Interviewer: How does a binder cover a hydrophobic patch while satisfying the charges around its rim? That is the problem at this site on a bacterial polynucleotide kinase PNKP phosphatase domain-containing protein.

The target is: MSQKKSAIIIDLDGTLTNCDHRVHHLNGEIKDWDSFYGGLGEDDLHDWCKELMCAMSQRGHELIIVTGREEKYKEETKSWLERHDISYSYLYMRNLDDHRSDSVIKSEVYNNYIVEQYNILFVLDDRKSVVKMWRDLGLVCLQCDWGEF

The starting minibinder, our first working design, is: MKTPFDELLDVFEEIIRLAKAGEDASEAKAKFARLAKEDDASEKFARLFFDDPVLRALFDPDR

Predicted structure:
């Protein structure tokens, strides 16, 4: 009997990673997105999130990372994940030059690549608008705030 | 050897399974609440768990 595999969806910035050290690049009238994303390799790990991911993986759930980061930062993102020993099944990113909101991008990824193949146990995300989008789709979404829990 | 956090996650998944099957999850929910006090990771997860509107609907959709 064929069954959909179970999985969880995990956001990167503000959920698995702490990006506080690079937000100052966005403080000016002209935001320095290149410098902001240039610091991805220096993000701290949210240890609680890694612990949760490890536990869910040991239970046989797939780990699907869905991030608003553009694909041009894929190499640095994968390098950071490897340095922190993060195991994951799939990584979905924003297409190059796609300027739509995170909510639109992430819902499109879900509808195109995830909904038909996986039973999603829950989603981790930190942005209020994106959390609302996940919940509007009928998913359990555990909202993580930037900062300590 | 299971950590308190791993045990909490067992009970979380059981609650979801029971709710989807239309079965009584009262005992599992009580166990979840007790385990949520055992360590910091458990407490953080439990706070996220109880604030989710879909989970609330699964357990008490008419209330």
């Amino acid at each position: 009997m064929s069954q959909k595999k179970s999985a969880i969806i995990i956001d990167l910035d503000g959920t698995l990673t702490n990006c506080d050290h690079r937000v100052h690049h966005l403080n000016g009238e002209i935001k320095d997105w290149d410098s902001f994303y240039g610091g991805l390799g220096e993000d701290d790990l949210h240890d609680w999130c890694k612990e949760l991911m490890c536990a869910m993986s040991q239970r046989g759930h797939e780990l699907i990372i869905v991030t608003g980061r553009e694909e041009k930062y894929k190499e640095e993102t994968k390098s950071w994940l490897e340095r922190h020993d993060i195991s994951y099944s799939y990584l979905y990113m924003r297409n190059l030059d796609d300027h739509r909101s995170d909510s639109v991008i992430k819902s499109e990824v879900y509808n195109n690549y995830i909904v038909e193949q996986y039973n999603i146990l829950f989603v981790l995300d930190d942005r209020k608008s994106v959390v609302k989008m996940w919940r509007d789709l009928g998913l359990v979404c555990l909202q993580c705030d930037w900062g300590e829990f | 050897m299971k950590t308190p956090f791993d045990e909490l996650l067992d009970v979380f998944e059981e609650i979801i399974r029971l709710a989807k099957a239309g079965e009584d999850a009262s005992e599992a929910k009580a166990k979840f609440a007790r385990l949520a006090k055992e360590d910091d990771a458990s407490e953080k997860f439990a706070r996220l768990f109880f604030d989710d509107p879909v989970l609330r609907a699964l357990f008490d959709p008419d209330r």

Designer: Its first and third helices cover target Leu52, Met56, Phe122 and Leu142, while acidic side chains meet target Arg59 and Arg135. All structures and outcomes here are computed predictions, untested by experiment. Each design is compared with the working design, the best so far.

Interviewer: Would leucine in place of the binder's Phe5 be a gain or a loss for binding?

Designer: Neither one, in the predictions. This first-helix position trades target Glu51 and Leu52 for Ala55. Phe5 stays.

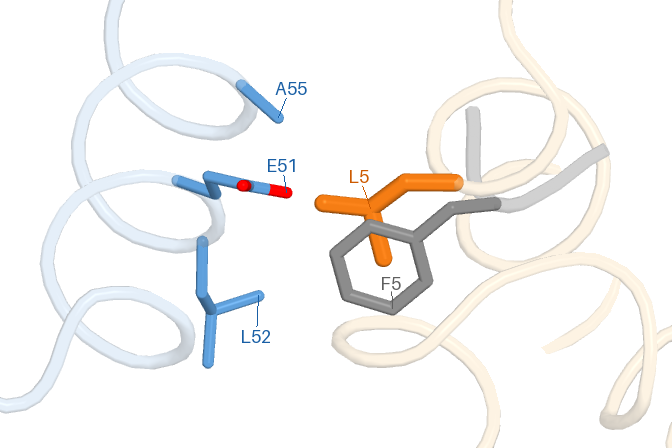
Leucine (orange) in place of Phe5 (gray), with target Glu51, Leu52 and Ala55 (blue). Dashes in these pictures mark polar contacts in a single prediction; only those that persist from model to model count as bonds in the text.

Interviewer: How would you describe the impact of lysine in place of Leu9 and methionine in place of Asp51?

Designer: Negative, the predictions suggest. Leu9, on the first helix, rests against target Leu52 and Met56, while Asp51, on the third, lacks a steady partner. The variant has no reliable placement, perhaps because lysine suits that oily surface poorly.

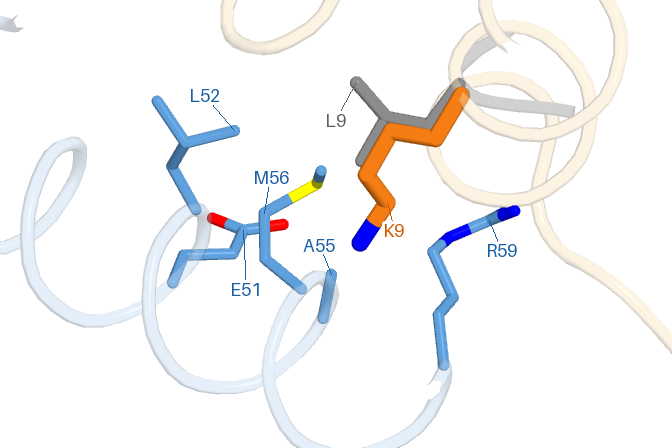
Lysine in place of Leu9, overlaid on the earlier pose near target Leu52 and Met56.

Interviewer: Does phenylalanine in place of Leu9, with glutamate in place of Asp51, hurt or help?

Designer: It hurts predicted binding, and the pose becomes uncertain. The ring may be too bulky beside target Leu52 and Met56, though either mutation could be responsible.

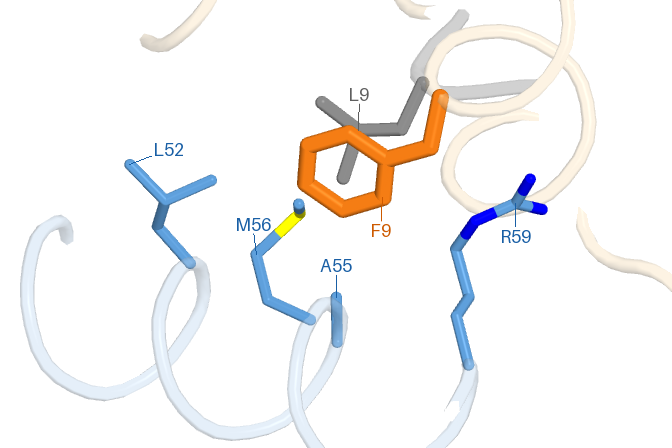
Phenylalanine in place of Leu9, near target Leu52 and Met56.

Interviewer: Is aspartate in place of Leu9, with phenylalanine in place of Asp52, a gain or a loss?

Designer: A large predicted loss, with no dependable pose. The pair gives up both Leu9's hydrophobic packing and the salt bridge from Asp52, in a binder loop, to target Arg135.

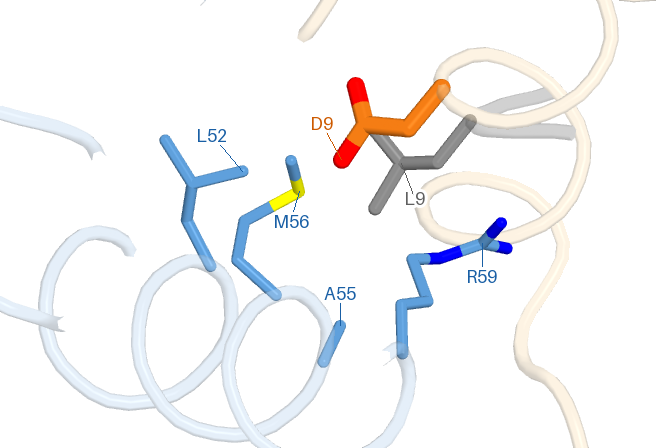
Aspartate in place of Leu9, overlaid on the earlier pose near target Leu52 and Met56.

Interviewer: What is the impact of lysine in place of Leu48 and methionine in place of Val54?

Designer: Negligible, as modelled. On the third helix, position 48 leaves target Leu142 for Trp48 and Trp146, whose rings can accommodate lysine's long chain. Met54, on the fourth, leans on target Arg135, which valine only grazes, and binder Lys20 gains a hydrogen bond to target Ile120's backbone. Neither mutation is kept.

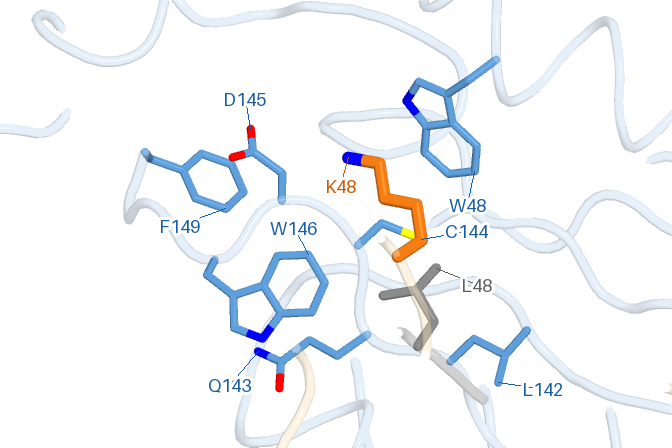
Lysine in place of Leu48, near target Trp48, Leu142 and Trp146.

Interviewer: Say whether lysine in place of Phe5 hurts or helps.

Designer: Neither, by prediction. Lysine gives up target Glu51 and Leu52 and just brushes Ala55. The binder shifts, so its Phe45 and Leu48 leave target Leu142 while its Lys20 reaches target Val140. Position 5 seems tolerant, but stays unchanged.

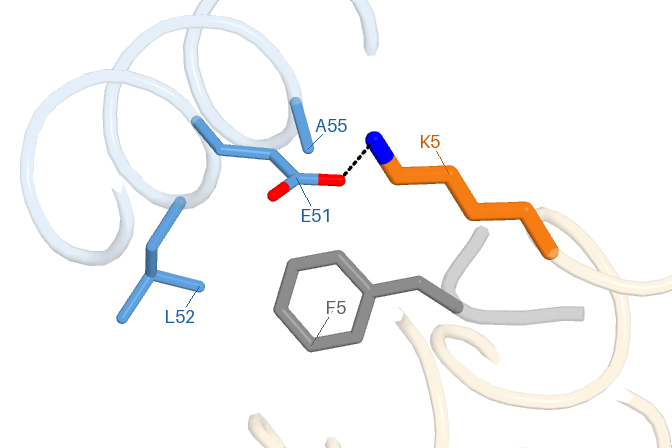
Lysine in place of Phe5, near target Glu51, Leu52 and Ala55.

Interviewer: Would glutamate in place of Asp6 and aspartate in place of Phe12 be a gain or a loss?

Designer: A large computed loss. On the first helix, Asp6 makes a backbone hydrogen bond to target Arg59, and Phe12 covers target Leu121 and Phe122. No clear pose emerges, plausibly because a small acid cannot replace that ring.

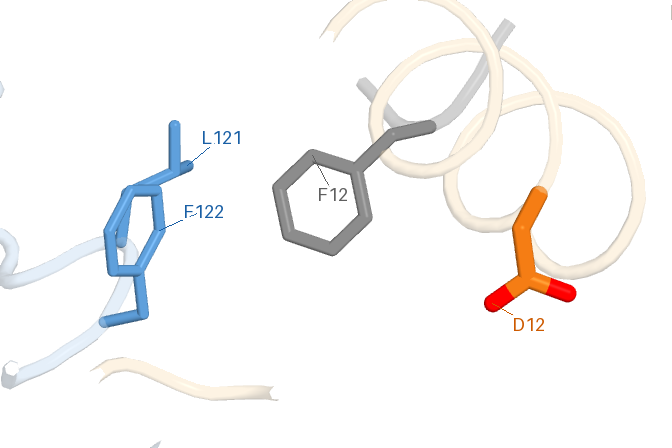
Aspartate in place of Phe12, overlaid on the earlier pose near target Leu121 and Phe122.

Interviewer: How would you describe the impact of arginine in place of Lys20?

Designer: Negligible, the predictions say. This first-helix lysine skims target Asn119, while arginine hydrogen-bonds to target Ile120's backbone. That may merely replace a bond to water. Lys20 stays.

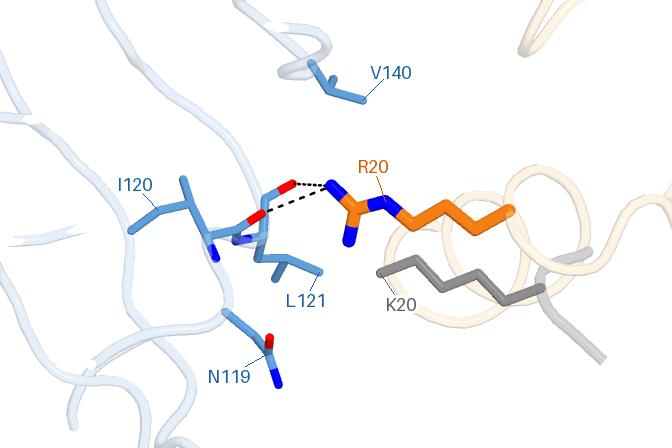
Arginine in place of Lys20, near target Asn119 and Ile120.

Interviewer: Does leucine in place of Phe5, with glutamate in place of Lys31, hurt or help?

Designer: Neither, as modelled. Leucine keeps target Glu51 and swaps Leu52 for Ala55, and binder Ala41 settles against target Glu51. Position 31, on the second helix, has no lasting target contact with either charge. The working design stands.

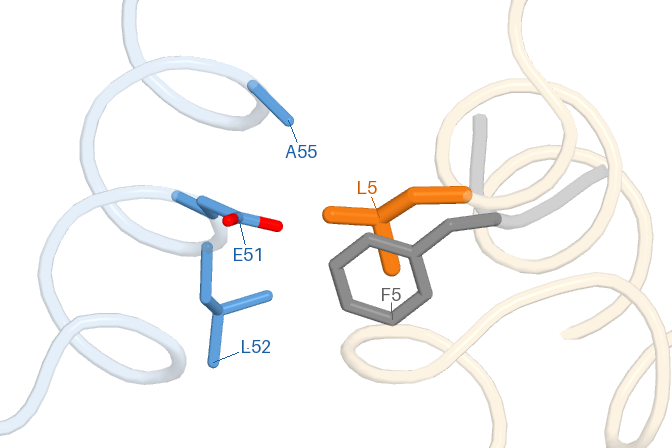
Leucine in place of Phe5, near target Glu51, Leu52 and Ala55.

Interviewer: Is glutamate in place of Leu9, with tyrosine in place of Phe45, a gain or a loss?

Designer: A large predicted loss, without a trustworthy pose. Phe45, on the third helix, lies against target Leu52 and Leu142. Both mutations bring polar groups to the hydrophobic patch, so either could contribute.

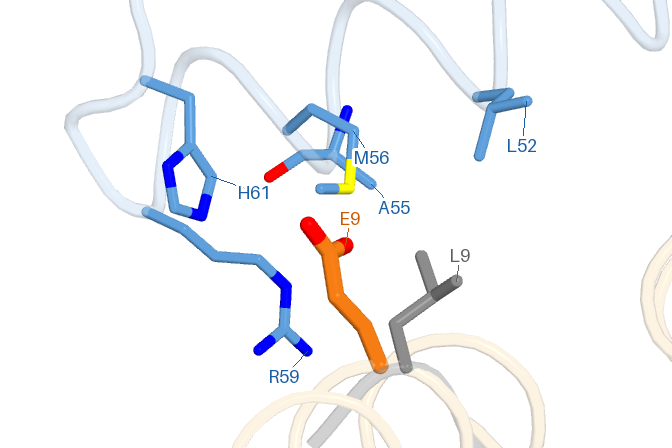
Glutamate in place of Leu9, overlaid on the earlier pose near target Leu52 and Met56.

Interviewer: What is the impact of arginine in place of Lys2 and proline in place of Leu55?

Designer: Negligible, as computed. Lys2, in a loop, sits near the like charge of target Arg59, whereas arginine has no steady partner. The pose shifts, and fourth-helix position 55 trades a faint contact with target Val140 for faint ones with Arg135, Cys141 and Leu142. Neither mutation carries forward.

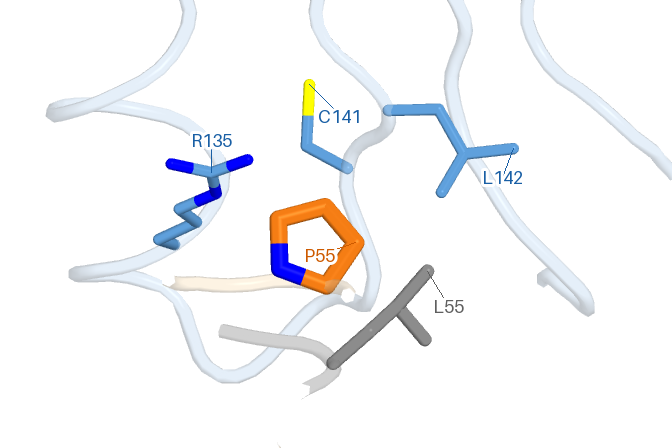
Proline in place of Leu55, with the old binder overlaid on the new pose near target Arg135, Cys141 and Leu142.

Interviewer: Say whether methionine in place of Leu9, with lysine in place of Leu48, hurts or helps.

Designer: Neither, in the predictions. Position 9 moves from target Leu52 and Met56 to Ala55 and Arg59, and Lys48 again finds the target's tryptophans. In the shifted pose, binder Phe12 reaches target Leu52 and binder Ile16 reaches target Phe122, but Phe45 leaves target Leu142 and Asp52 loses its salt bridge. A flexible hydrophobic chain seems tolerable at position 9, though neither mutation is kept.

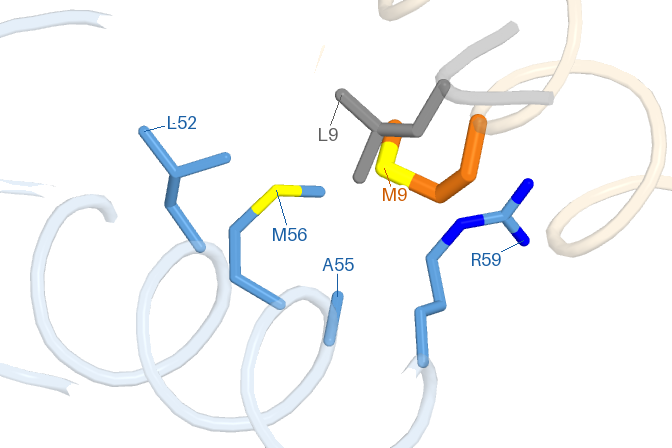
Methionine in place of Leu9, near target Leu52, Ala55, Met56 and Arg59.

Interviewer: Would lysine in place of Glu13 be a gain or a loss?

Designer: A predicted loss. This first-helix glutamate forms a salt bridge with target Arg59, hydrogen-bonds to His61 and rests against His61 and Leu121. Lysine leaves the pose unresolved, probably because attraction to the arginine becomes repulsion.

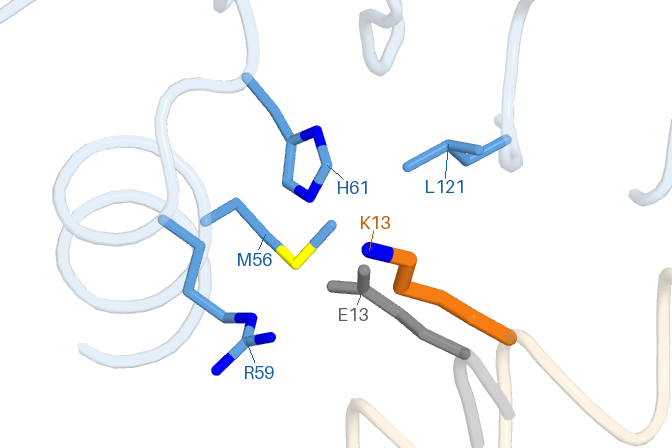
Lysine in place of Glu13, near target Arg59, His61 and Leu121.

Interviewer: How would you describe the impact of valine in place of Ala41 and threonine in place of Asp51?

Designer: Strongly positive, as predicted, and this becomes the working design. Both sit on the third helix. Valine presses against target Glu51, which alanine scarcely reaches. Unlike the unpartnered aspartate, threonine lies against target Gln143, hydrogen-bonds to that residue's backbone, and bonds through its own backbone to target Arg135. Binder Phe5 also gains target Ala55, and binder Leu48 gains target Cys144. The small branched side chains may fit more snugly, but neither can be credited alone.

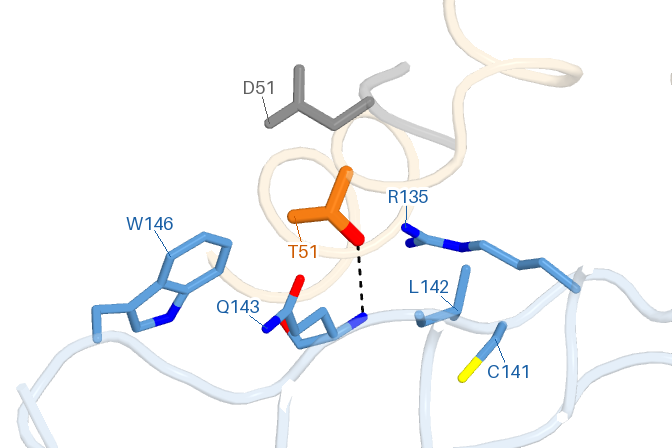
Threonine in place of Asp51, near target Arg135 and Gln143.

Interviewer: Does aspartate in place of Leu9, with isoleucine in place of Leu55, hurt or help?

Designer: It badly hurts predicted binding, leaving no reliable pose. Leu9 now contacts target Leu52, Met56 and Arg59, and Leu55 meets target Val140. Isoleucine is a mild change, so burying the acid is the likelier cause.

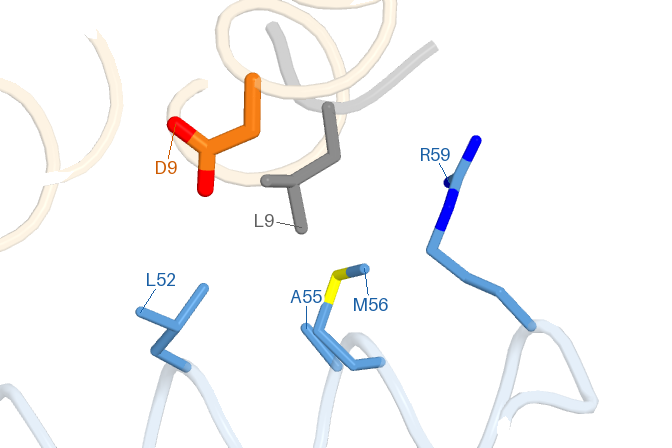
Aspartate in place of Leu9, overlaid on the earlier pose near target Leu52, Met56 and Arg59.

Interviewer: Is glutamine in place of Phe45 a gain or a loss?

Designer: A large modelled loss. The ring spans target Leu52, Phe122 and Leu142, whereas glutamine lies against target Trp48, and binder Val41 loses target Glu51. A polar amide apparently cannot fill that hydrophobic space.

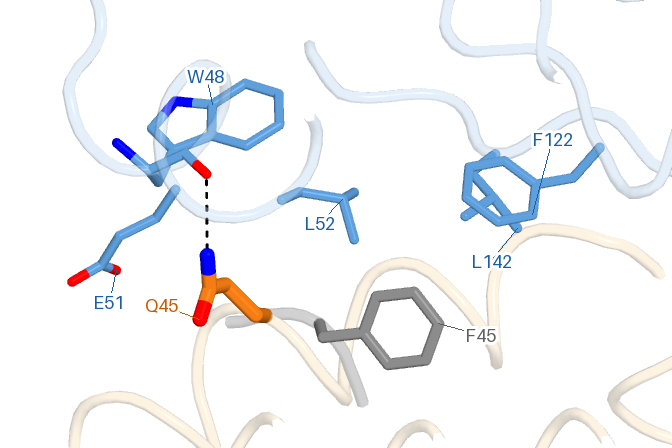
Glutamine in place of Phe45, near target Trp48, Leu52, Phe122 and Leu142.

Interviewer: What is the impact of arginine in place of Phe45 and asparagine in place of Leu48?

Designer: Negative, by prediction. The binder adopts a different pose, with no steady partner for Arg45. Leu48's packing against target Trp48, Leu142 and Cys144 gives way to glancing contacts with Asp47, Trp48 and Glu51. Lost hydrophobic cover is the likely cost.

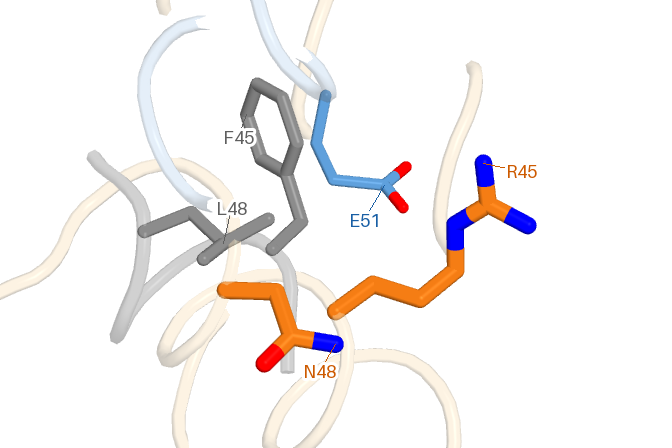
Asparagine in place of Leu48 and arginine in place of Phe45, with the old binder overlaid on the new pose near target Glu51.

Interviewer: Say whether serine in place of Phe49 hurts or helps.

Designer: It greatly helps predicted binding, and joins the working design. Either side chain at this third-helix position only grazes target Leu142, so direct contacts don't explain the gain. Elsewhere, binder Val41 gains target Trp48 and Thr51 adds a hydrogen bond to target Arg135, while Asp6 loses its bond to target Arg59. Removing the ring may let the helix settle.

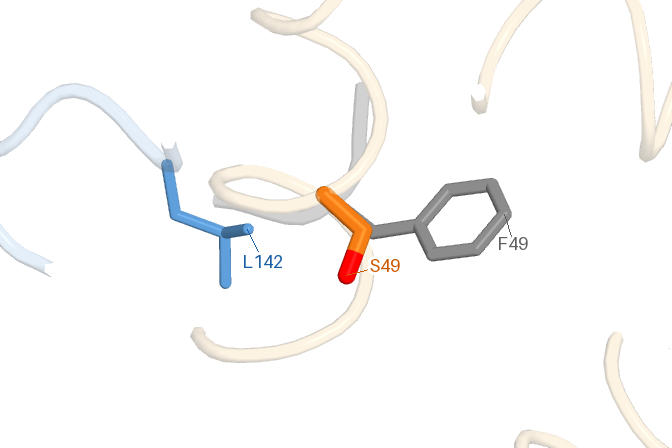
Serine in place of Phe49, near target Leu142.

Interviewer: Would arginine in place of Leu35 and lysine in place of Ala57 be a gain or a loss?

Designer: A predicted loss, so both are dropped. These second- and fourth-helix positions have no steady target contact before or after, and binder Asp6 even regains its bond to target Arg59. The contacts don't explain this result.

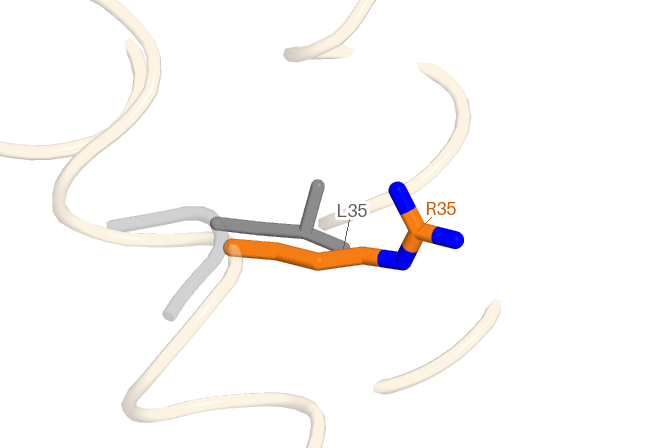
Arginine in place of Leu35, with no target residue close enough to show.

Interviewer: Which design is best overall?

Designer: The one with valine in place of Ala41, serine in place of Phe49 and threonine in place of Asp51. It is predicted to bind far better than the start, with a confidently modelled interface.

Its sequence is: MKTPFDELLDVFEEIIRLAKAGEDASEAKAKFARLAKEDDVSEKFARLSFTDPVLRALFDPDR

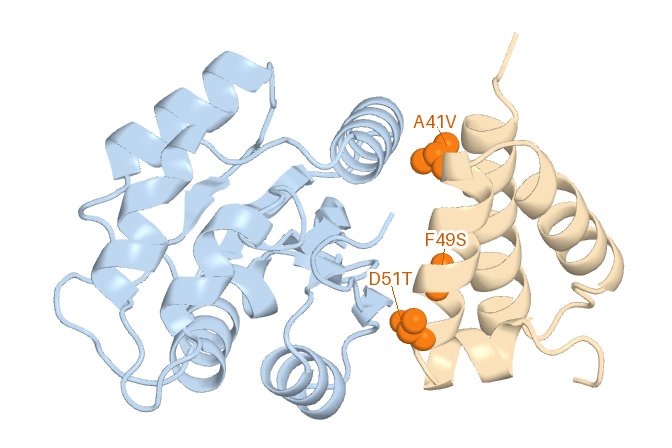
The final complex, with the target pale blue, the binder pale orange, and Val41, Ser49 and Thr51 as orange spheres.

Interviewer: What does this target want from a binder?

Designer: The predictions favor a hydrophobic center, with binder Leu9, Phe12, Phe45 and Leu48 covering target Trp48, Leu52, Met56, Phe122 and Leu142. Around it they favor acids, with binder Asp10 and Glu13 facing target Arg59 and binder Asp52 facing target Arg135. On the third helix, they prefer Val41 together with hydrogen-bonding Thr51, and serine over phenylalanine at 49. Positions 5 and 20 look tolerant, and 48 can accept lysine. The predictions disfavor a polar residue at 45, a positive charge at 13, and designs that put a charge or a bulky ring at 9 or an acid at 12.